The target was a DUF934 domain-containing protein from Paracoccaceae, possibly a single domain of it.

Target sequence: MTQLITRDGFVAETWPATGHIFDFDAYWLGHDLPEEEPLGVRLDVAQDAADIVPWFERLSLVVIPFASSADGRGFSLARQLRQLGYKGRIRAEGHVLVDQFRAALRVGIDEVEISDDQAARNPEEQWLAVSLSQSYQQRLFAAE

Starting minibinder sequence: SDADADLSDEEIAALSLNEFTRRMWRLIKRGDRRGIAQAVRIALASPDPFKRRFGRRVAEKLLQ

In silico complex, binder last:
């Protein structure tokens, strides 16, 4: 099982069980993509974000798998999707560390999906603590 | 259906990017090789770089 995390903490999955998340690399092999929504796509971290632009108005969810926390290409992909105008949800799936959570939010990732084992090691308050803006803390102290 | 009716080159070229990709999906799903070739030709000539990129991808995968 897995745990979903946003800037508001641990949250329940809202993607419907009947929703379609297609592997974008498999699109050209299958040709059996649904036209109906909600529509999600799973991208490889090497995906050129410009290839996704034709789908932006249909996509409600983009999933970026993180096979290793040391690989920063998933963050770059999320930033590029936002720069190109994607407005829907972006999910990072897999190996994302608590210390990476603020950076993930800053590049436009809305949510992170981790294993239950990681959630036990890194409970909700740790993720909430790193999501707070340093600018917010600076504003709070400046009001003294 | 009427949404899949034959369109002129000018009508296809005027589609928004979203409408264009929806039409291409339907053409691919039903195996309409003439419709795919028409849409690719129009995409490759489009002033929209994302239509051109989409058309190149379709041509690479489906019209070799």
């Amino acid at each position: 099982m897995t745990q979903l995390i946003t800037r508001d903490g641990f949250v329940a999955e809202t993607w419907p069980a009947t929703g379609h998340i297609f592997d974008f690399d498999a699109y050209w092999l299958g040709h059996d993509l649904p036209e109906e929504e909600p529509l999600g796509v799973r991208l490889d971290v090497a995906q050129d974000a410009a290839d996704i632009v034709p789908w932006f108005e249909r996509l409600s969810l983009v999933v970026i798998p993180f096979a290793s926390s040391a690989d920063g290409r998933g963050f770059s992909l999320a930033r590029q999707l936002r720069q190109l105008g994607y407005k829907g949800r972006i999910r990072a799936e897999g190996h994302v560390l608590v210390d990476q959570f603020r950076a993930a939010l800053r590049v436009g990732i809305d949510e992170v999906e981790i294993s239950d084992d990681q959630a036990a090691r890194n409970p909700e308050e740790q993720w909430l603590a790193v999501s707070l803006s340093q600018s917010y803390q600076q504003r709070l102290f400046a009001a003294e | 259906s009427d949404a899949d009716a034959d369109l002129s080159d000018e009508e296809i070229a005027a589609l928004s990017l979203n409408e264009f990709t929806r039409r291409m999906w339907r053409l691919i799903k039903r195996g309409d090789r003439r419709g795919i070739a028409q849409a690719v030709r129009i995409a490759l000539a489009s002033p929209d770089p994302f239509k051109r990129r989409f058309g190149r991808r379709v041509a690479e995968k489906l019209l070799q």

All structures and outcomes described here were computed, and none was measured in an experiment.

## Mutant 1: positions 26 and 50

The pair p.Arg26Leu and p.Phe50Gly was far inferior by the score to the starting design, which served as the first baseline. Binder Arg26, in helix 2, had only grazed target Glu35, whereas Phe50, in helix 4, had rested against target Val53. The mutant could not be placed reliably on the target. Glycine removes the hydrophobic ring and tends to destabilize helices, making it the likelier cause, although neither substitution was tested alone.

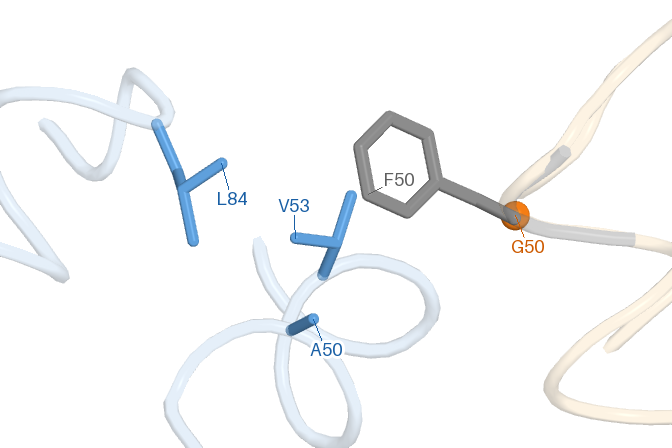
Binder p.Phe50Gly overlaid on the baseline pose near target Ala50, Val53 and Leu84, with the old side chain gray, the new one orange and target residues blue. Dashes in these pictures mark polar contacts in a single prediction; some don't hold up in repeat predictions, and the text doesn't count them.

## Mutant 2: position 53

On its own, p.Arg53Ala was expected to hurt binding severely. Binder Arg53 had reached from helix 4 to form salt bridges with target Asp48 and Asp51, while also lying against Ala50. Alanine has neither the length nor the charge for this, which probably explains why no dependable binding mode emerged.

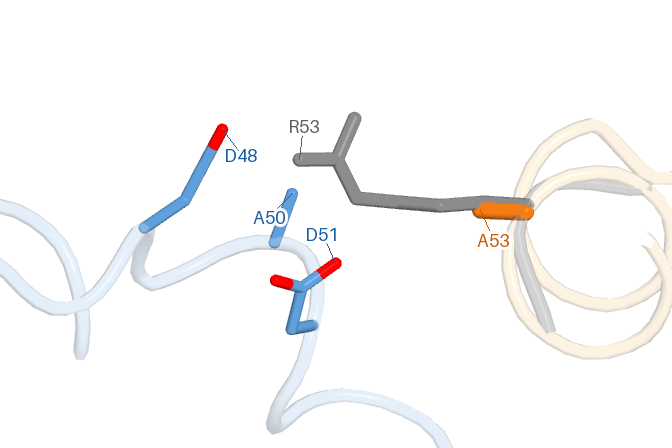
Binder p.Arg53Ala overlaid on the baseline pose beside target Asp48, Ala50 and Asp51.

## Mutant 3: position 17

With p.Leu17Phe, the design was much inferior by the score. Binder Leu17, in helix 2, had nestled against target Val53 and Pro54, and the mutant's placement was uncertain. Both side chains are hydrophobic, so shape was the likely problem: a larger, rigid ring may not fit where leucine did.

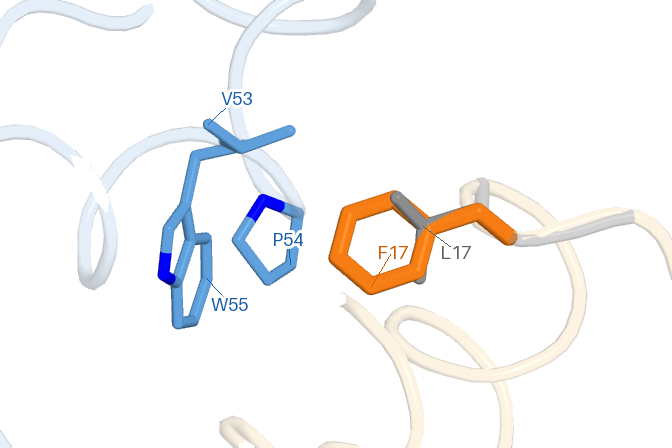
Binder p.Leu17Phe overlaid on the baseline pose near target Val53, Pro54 and Trp55.

## Mutant 4: positions 21, 29 and 61

Together, p.Thr21Ile, p.Lys29Ile and p.Lys61Leu were expected to hurt badly. Binder Thr21 had touched target Pro54 and hydrogen-bonded to its backbone, Lys29 had brushed target Asp32, and Lys61 had leaned on target Trp28. No convincing complex was predicted. Removing a hydroxyl and two positive charges may have suited this acidic target poorly, but the effects could not be separated.

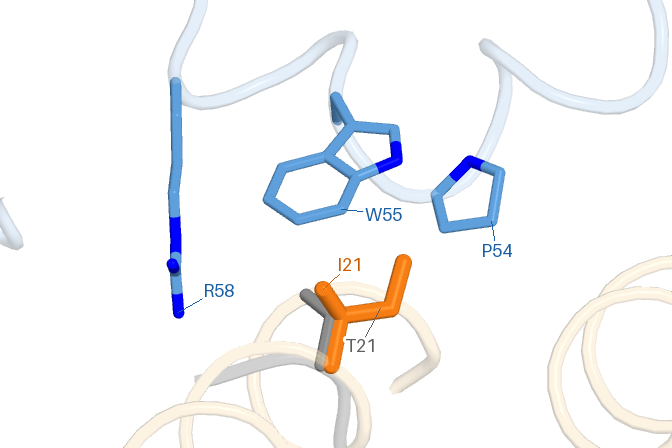
Binder p.Thr21Ile overlaid on the baseline pose near target Pro54, Trp55 and Arg58.

## Mutant 5: position 53

The charge reversal p.Arg53Glu was far inferior by the score. It put a carboxylate where binder Arg53 had paired with target Asp48 and Asp51, presumably turning attraction into repulsion, and the binder found no settled position. Since alanine had also fared badly, losing the arginine seemed damaging enough even without repulsion.

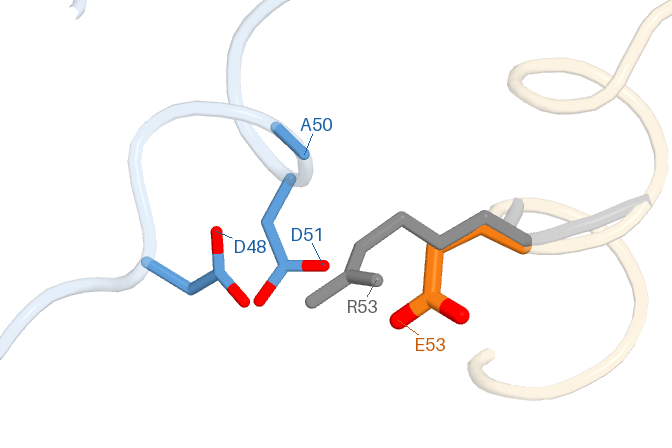
Binder p.Arg53Glu overlaid on the baseline pose beside target Asp48, Ala50 and Asp51.

## Mutant 6: positions 22, 29 and 54

Combining p.Arg22Thr, p.Lys29Ile and p.Phe54Met was expected to hurt a great deal. Binder Arg22 had formed a salt bridge with target Glu37, though it also lay against the like-charged target Arg58. Binder Lys29 had marginal contact with target Asp32, and Phe54, in helix 4, had met target Trp28 and Pro54. With three changes and no trustworthy model of the complex, no single cause could be assigned.

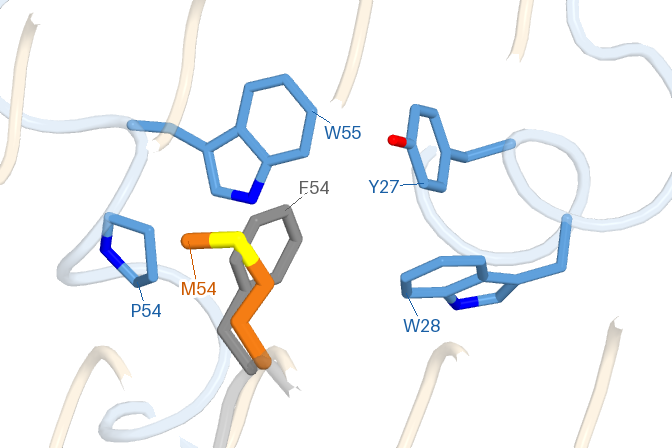
Binder p.Phe54Met overlaid on the baseline pose near target Tyr27, Trp28, Pro54 and Trp55.

## Mutant 7: position 62

By the score, p.Leu62Tyr was greatly inferior to the baseline. Binder Leu62, late in helix 4, had made no consistent contact with the target, yet the mutant lacked a reliable docked arrangement. The contacts did not explain this. The bulky ring might have crowded the nearby target loop or disturbed the binder's own packing.

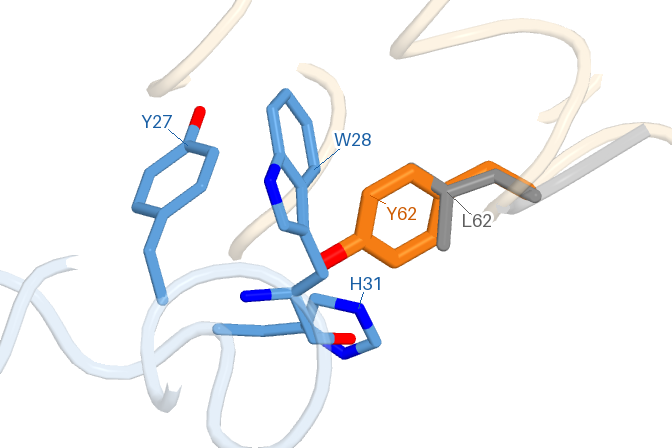
Binder p.Leu62Tyr overlaid on the baseline pose near target Tyr27, Trp28 and His31.

## Mutant 8: position 54

The single substitution p.Phe54Ile was expected to hurt considerably. Binder Phe54 had lain against target Trp28 and Pro54, and with isoleucine the interface became uncertain. Isoleucine is hydrophobic too, but it branches at the beta carbon, close to the backbone. That shape may have fitted poorly in the helix or against the target proline.

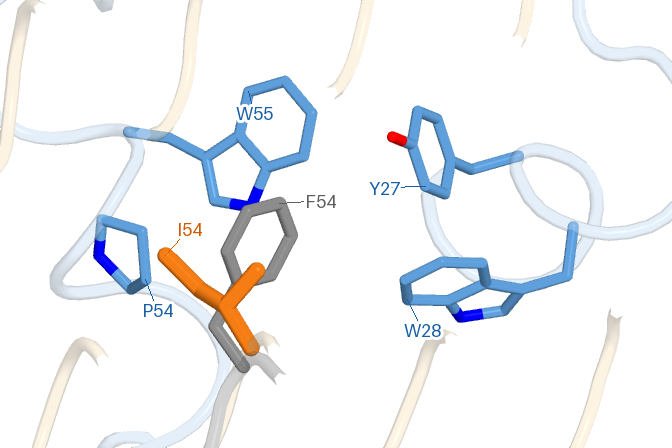
Binder p.Phe54Ile overlaid on the baseline pose near target Tyr27, Trp28, Pro54 and Trp55.

## Mutant 9: position 18

The mutant carrying p.Asn18Asp was far superior by the score and became the baseline. Binder Asn18, in helix 2, had hydrogen-bonded to target Glu57. Aspartate stayed against that residue but lost the bond and brought two negative charges together, while binder Arg57 gained packing against target Asp51.

These contacts did not readily explain so large a gain. Longer-range attraction to target Arg58 was one possibility. Another was helix stabilization, since aspartate is favorable near a helix's amino terminus.

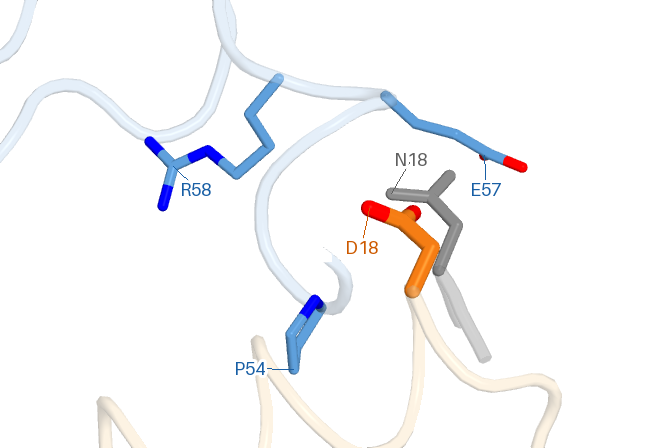
Binder p.Asn18Asp beside target Pro54, Glu57 and Arg58.

## Mutant 10: positions 26, 50 and 53

The set p.Arg26Leu, p.Phe50Tyr and p.Arg53Met was expected to hurt sharply relative to the new baseline. Binder Arg26 had skimmed target Glu35, Phe50 had contacted target Val53, and Arg53 had bridged target Asp48 and Asp51. No credible complex resulted. Methionine is long but uncharged, so lost salt bridges offered an explanation consistent with the other replacements of Arg53. The other two substitutions could also have contributed.

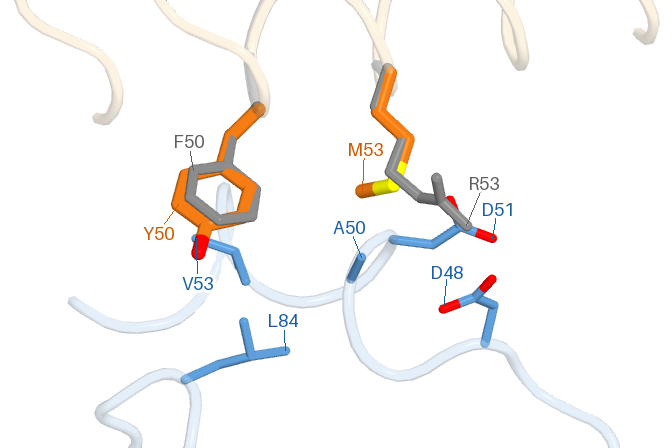
Binder p.Arg53Met and p.Phe50Tyr overlaid on the baseline pose near target Asp48, Ala50, Asp51, Val53 and Leu84.

## Mutant 11: positions 54 and 62

Introduced together, p.Phe54Leu and p.Leu62Val were expected to help, and both were carried forward. In the baseline, binder Phe54 had touched target Tyr27 and Pro54; leucine kept only the proline contact. Binder Leu62 had by then come to rest on target Trp28, and valine did the same.

The smaller hydrophobic side chains may have let helix 4 sit more comfortably, though neither could be credited alone. Unlike isoleucine, leucine branches away from the backbone, which might explain why position 54 tolerated it.

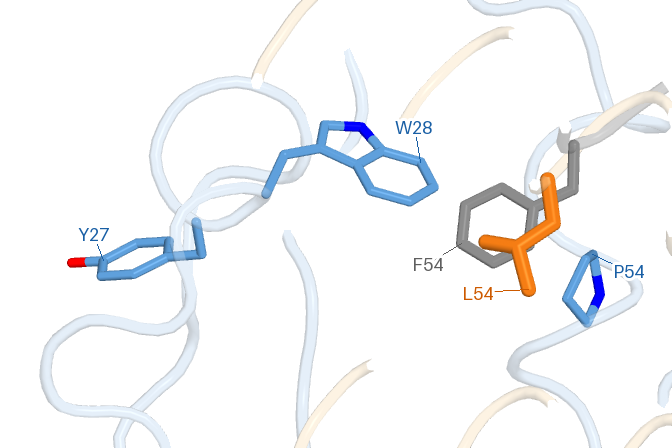
Binder p.Phe54Leu beside target Tyr27, Trp28 and Pro54.

## Mutant 12: position 25

Made alone, p.Trp25Glu was far inferior by the score. Binder Trp25, in helix 2, had packed among target Tyr27, Leu33 and Trp55, and the mutant could not be docked with confidence. Glutamate gave up a broad nonpolar surface, and in this sequence context apparently nothing made up for the loss.

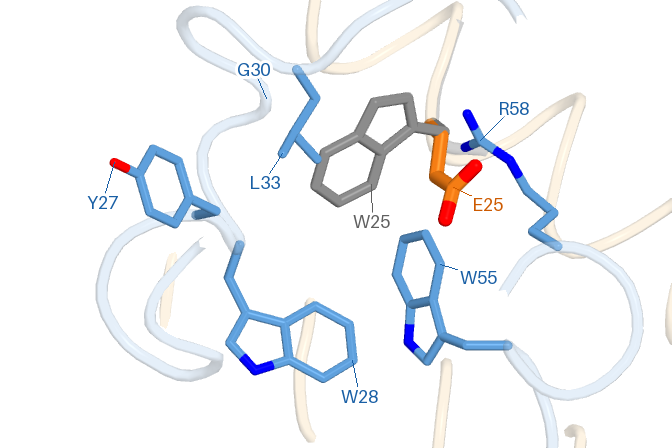
Binder p.Trp25Glu overlaid on the baseline pose near target Tyr27, Trp28, Gly30, Leu33, Trp55 and Arg58.

## Mutant 13: positions 25, 34 and 61

The combination of p.Trp25Glu, p.Arg34Ala and p.Lys61Arg was superior by the score and became the baseline. In place of tryptophan's nonpolar contacts, binder Glu25 hydrogen-bonded to target Tyr27 and Trp55, still lay against Tyr27, and formed a salt bridge with target Arg58. Binder Arg61 kept lysine's contact with target Trp28 and added a hydrogen bond to the backbone of target Asp25. Position 34, in binder helix 3, had no steady target contact before or after.

Elsewhere, binder Arg57 gained contact with target Phe24, while target Pro54 lost its hydrogen bond to binder Thr21 and its packing with binder Leu54. Because Glu25 alone had fared so badly, its benefit evidently depended on one or both companions. Arg61 may have steadied an arrangement in which the carboxylate could reach its polar partners.

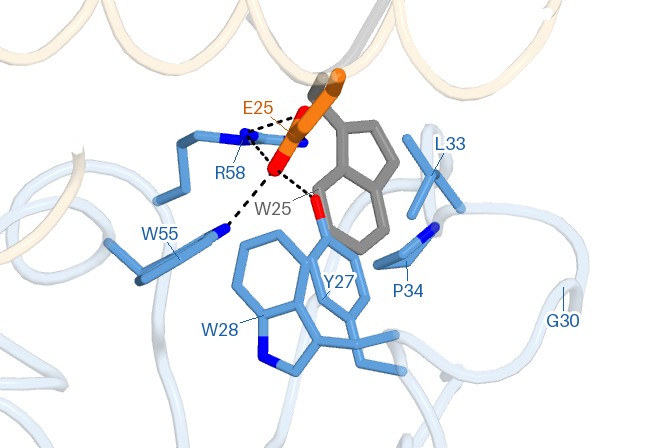
Binder p.Trp25Glu near target Tyr27, Trp28, Gly30, Leu33, Pro34, Trp55 and Arg58.

## Mutant 14: positions 17, 18 and 61

Jointly, p.Leu17Tyr, p.Asp18His and p.Arg61Tyr were expected to hurt heavily. Binder Leu17 had contacted target Val53 and Pro54, Asp18 had adjoined target Glu57, and Arg61 had engaged target Trp28 and the Asp25 backbone. The mutant's position on the target was unresolved. The result echoed that of phenylalanine at position 17, but undoing two previously retained substitutions could equally have mattered.

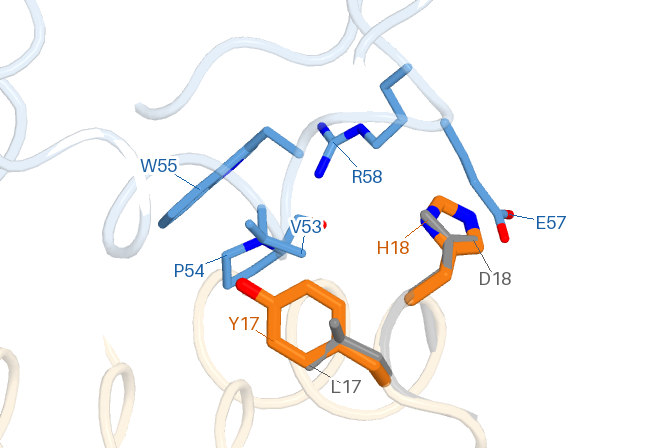
Binder p.Leu17Tyr and p.Asp18His overlaid on the baseline pose near target Val53, Pro54, Trp55, Glu57 and Arg58.

## Mutant 15: position 57

The score placed p.Arg57Gln as much inferior to the baseline. Binder Arg57, in helix 4, had formed a salt bridge with target Asp51 and lain against target Phe24. Glutamine can donate hydrogen bonds but is shorter and neutral. The absence of a well-defined complex suggested that this position needed a positive charge within reach of Asp51.

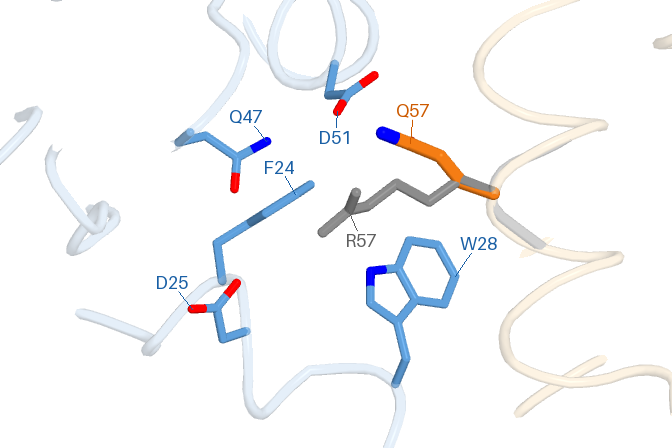
Binder p.Arg57Gln overlaid on the baseline pose near target Phe24, Asp25, Trp28, Gln47 and Asp51.

## Mutant 16: positions 57 and 61

Pairing p.Arg57Lys with p.Arg61Gln was expected to hurt substantially. Binder Arg57 had contacted target Phe24 and Asp51, and Arg61 had contacted target Trp28 and the Asp25 backbone. The predicted placement was again unreliable. Lysine preserved the charge at 57, whereas glutamine removed it at 61, making the latter a plausible but unproven cause.

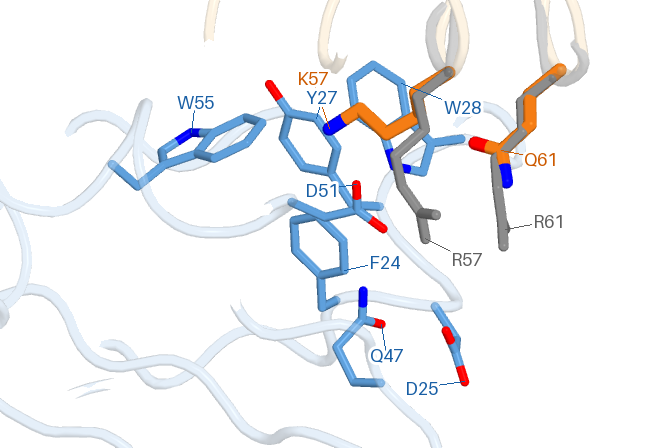
Binder p.Arg57Lys and p.Arg61Gln overlaid on the baseline pose near target Phe24, Asp25, Tyr27, Trp28, Gln47, Asp51 and Trp55.

## Mutant 17: positions 43, 55 and 57

With p.Ala43Gly, p.Gly55Ser and p.Arg57Lys, the design was superior by the score, and all three entered the baseline. Binder Lys57 kept the salt bridge to target Asp51 but lost arginine's packing against Phe24 and Asp51. Binder positions 43, in helix 3, and 55, in helix 4, made no regular target contact before or after.

Binder Asp18 gained a salt bridge with target Arg58, and binder Lys29 gained contact with target Gly30, perhaps through a small shift of the helices. The source of the improvement was not isolated, but lysine was evidently acceptable at 57 in this context, with Arg61 present.

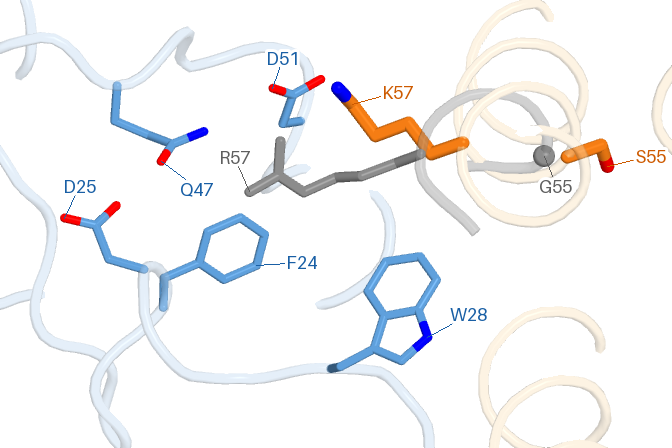
Binder p.Arg57Lys and p.Gly55Ser near target Phe24, Asp25, Trp28, Gln47 and Asp51.

## Mutant 18: positions 28 and 54

The substitutions p.Ile28Val and p.Leu54Asn were expected to hurt greatly. Binder Ile28, in helix 2, had rested on target Leu29 and Gly30, and binder Leu54 now touched target Leu29 and Pro54. No firm binding mode was found. Shortening one side chain and making the other polar probably weakened the hydrophobic packing around target Leu29, though their shares were unknown.

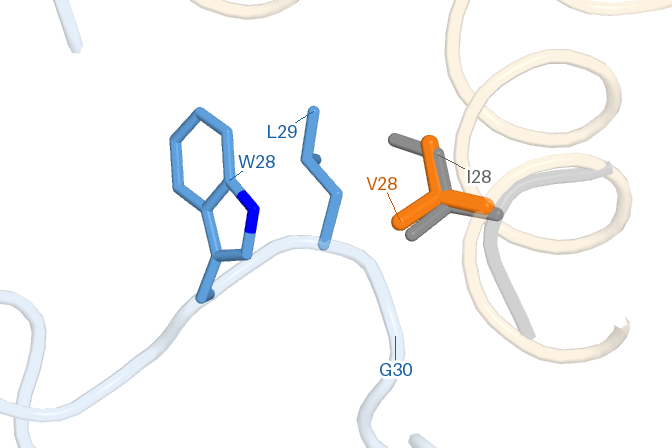
Binder p.Ile28Val overlaid on the baseline pose near target Trp28, Leu29 and Gly30.

## The final design

Mutant 17 was the best overall, far superior by the score to the start and with a confidently predicted interface. It carried p.Asn18Asp, p.Trp25Glu, p.Arg34Ala, p.Ala43Gly, p.Phe54Leu, p.Gly55Ser, p.Arg57Lys, p.Lys61Arg and p.Leu62Val.

Final sequence: SDADADLSDEEIAALSLDEFTRRMERLIKRGDRAGIAQAVRIGLASPDPFKRRLSRKVAERVLQ

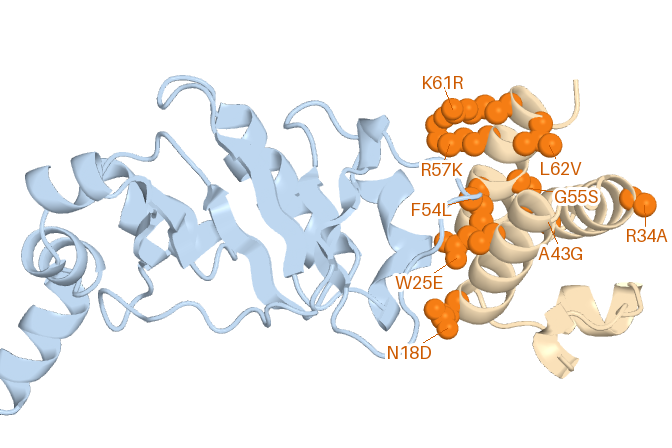
The final complex, with the target pale blue, the binder pale orange and side chains that differ from the start as orange spheres.

## What the predictions favored

Binder helices 2 and 4 carried the interface, and the predictions favored matching charges on both. In helix 4, this meant Arg53 facing target Asp48 and Asp51, and lysine or arginine at 57 facing Asp51. In helix 2, Asp18 and Glu25 paired with target Arg58, and Lys29 with target Asp32. Glu25 also hydrogen-bonded to target Tyr27 and Trp55, but was favored only alongside Ala34 and Arg61.

The favored nonpolar contacts were closely fitted. Binder Leu17, Thr21, Phe50 and Leu54 covered the target patch around Val53 and Pro54, while binder Ile28, Arg61 and Val62 met the target loop from Trp28 to Gly30.

The predictions argued against removing the positive charge at binder position 53 or 57, placing an aromatic ring at 17, or using isoleucine at 54 or tyrosine at 62. Changes to Phe50, neutral residues at 61 and asparagine at 54 were also disfavored, though only in combinations that left their individual effects uncertain.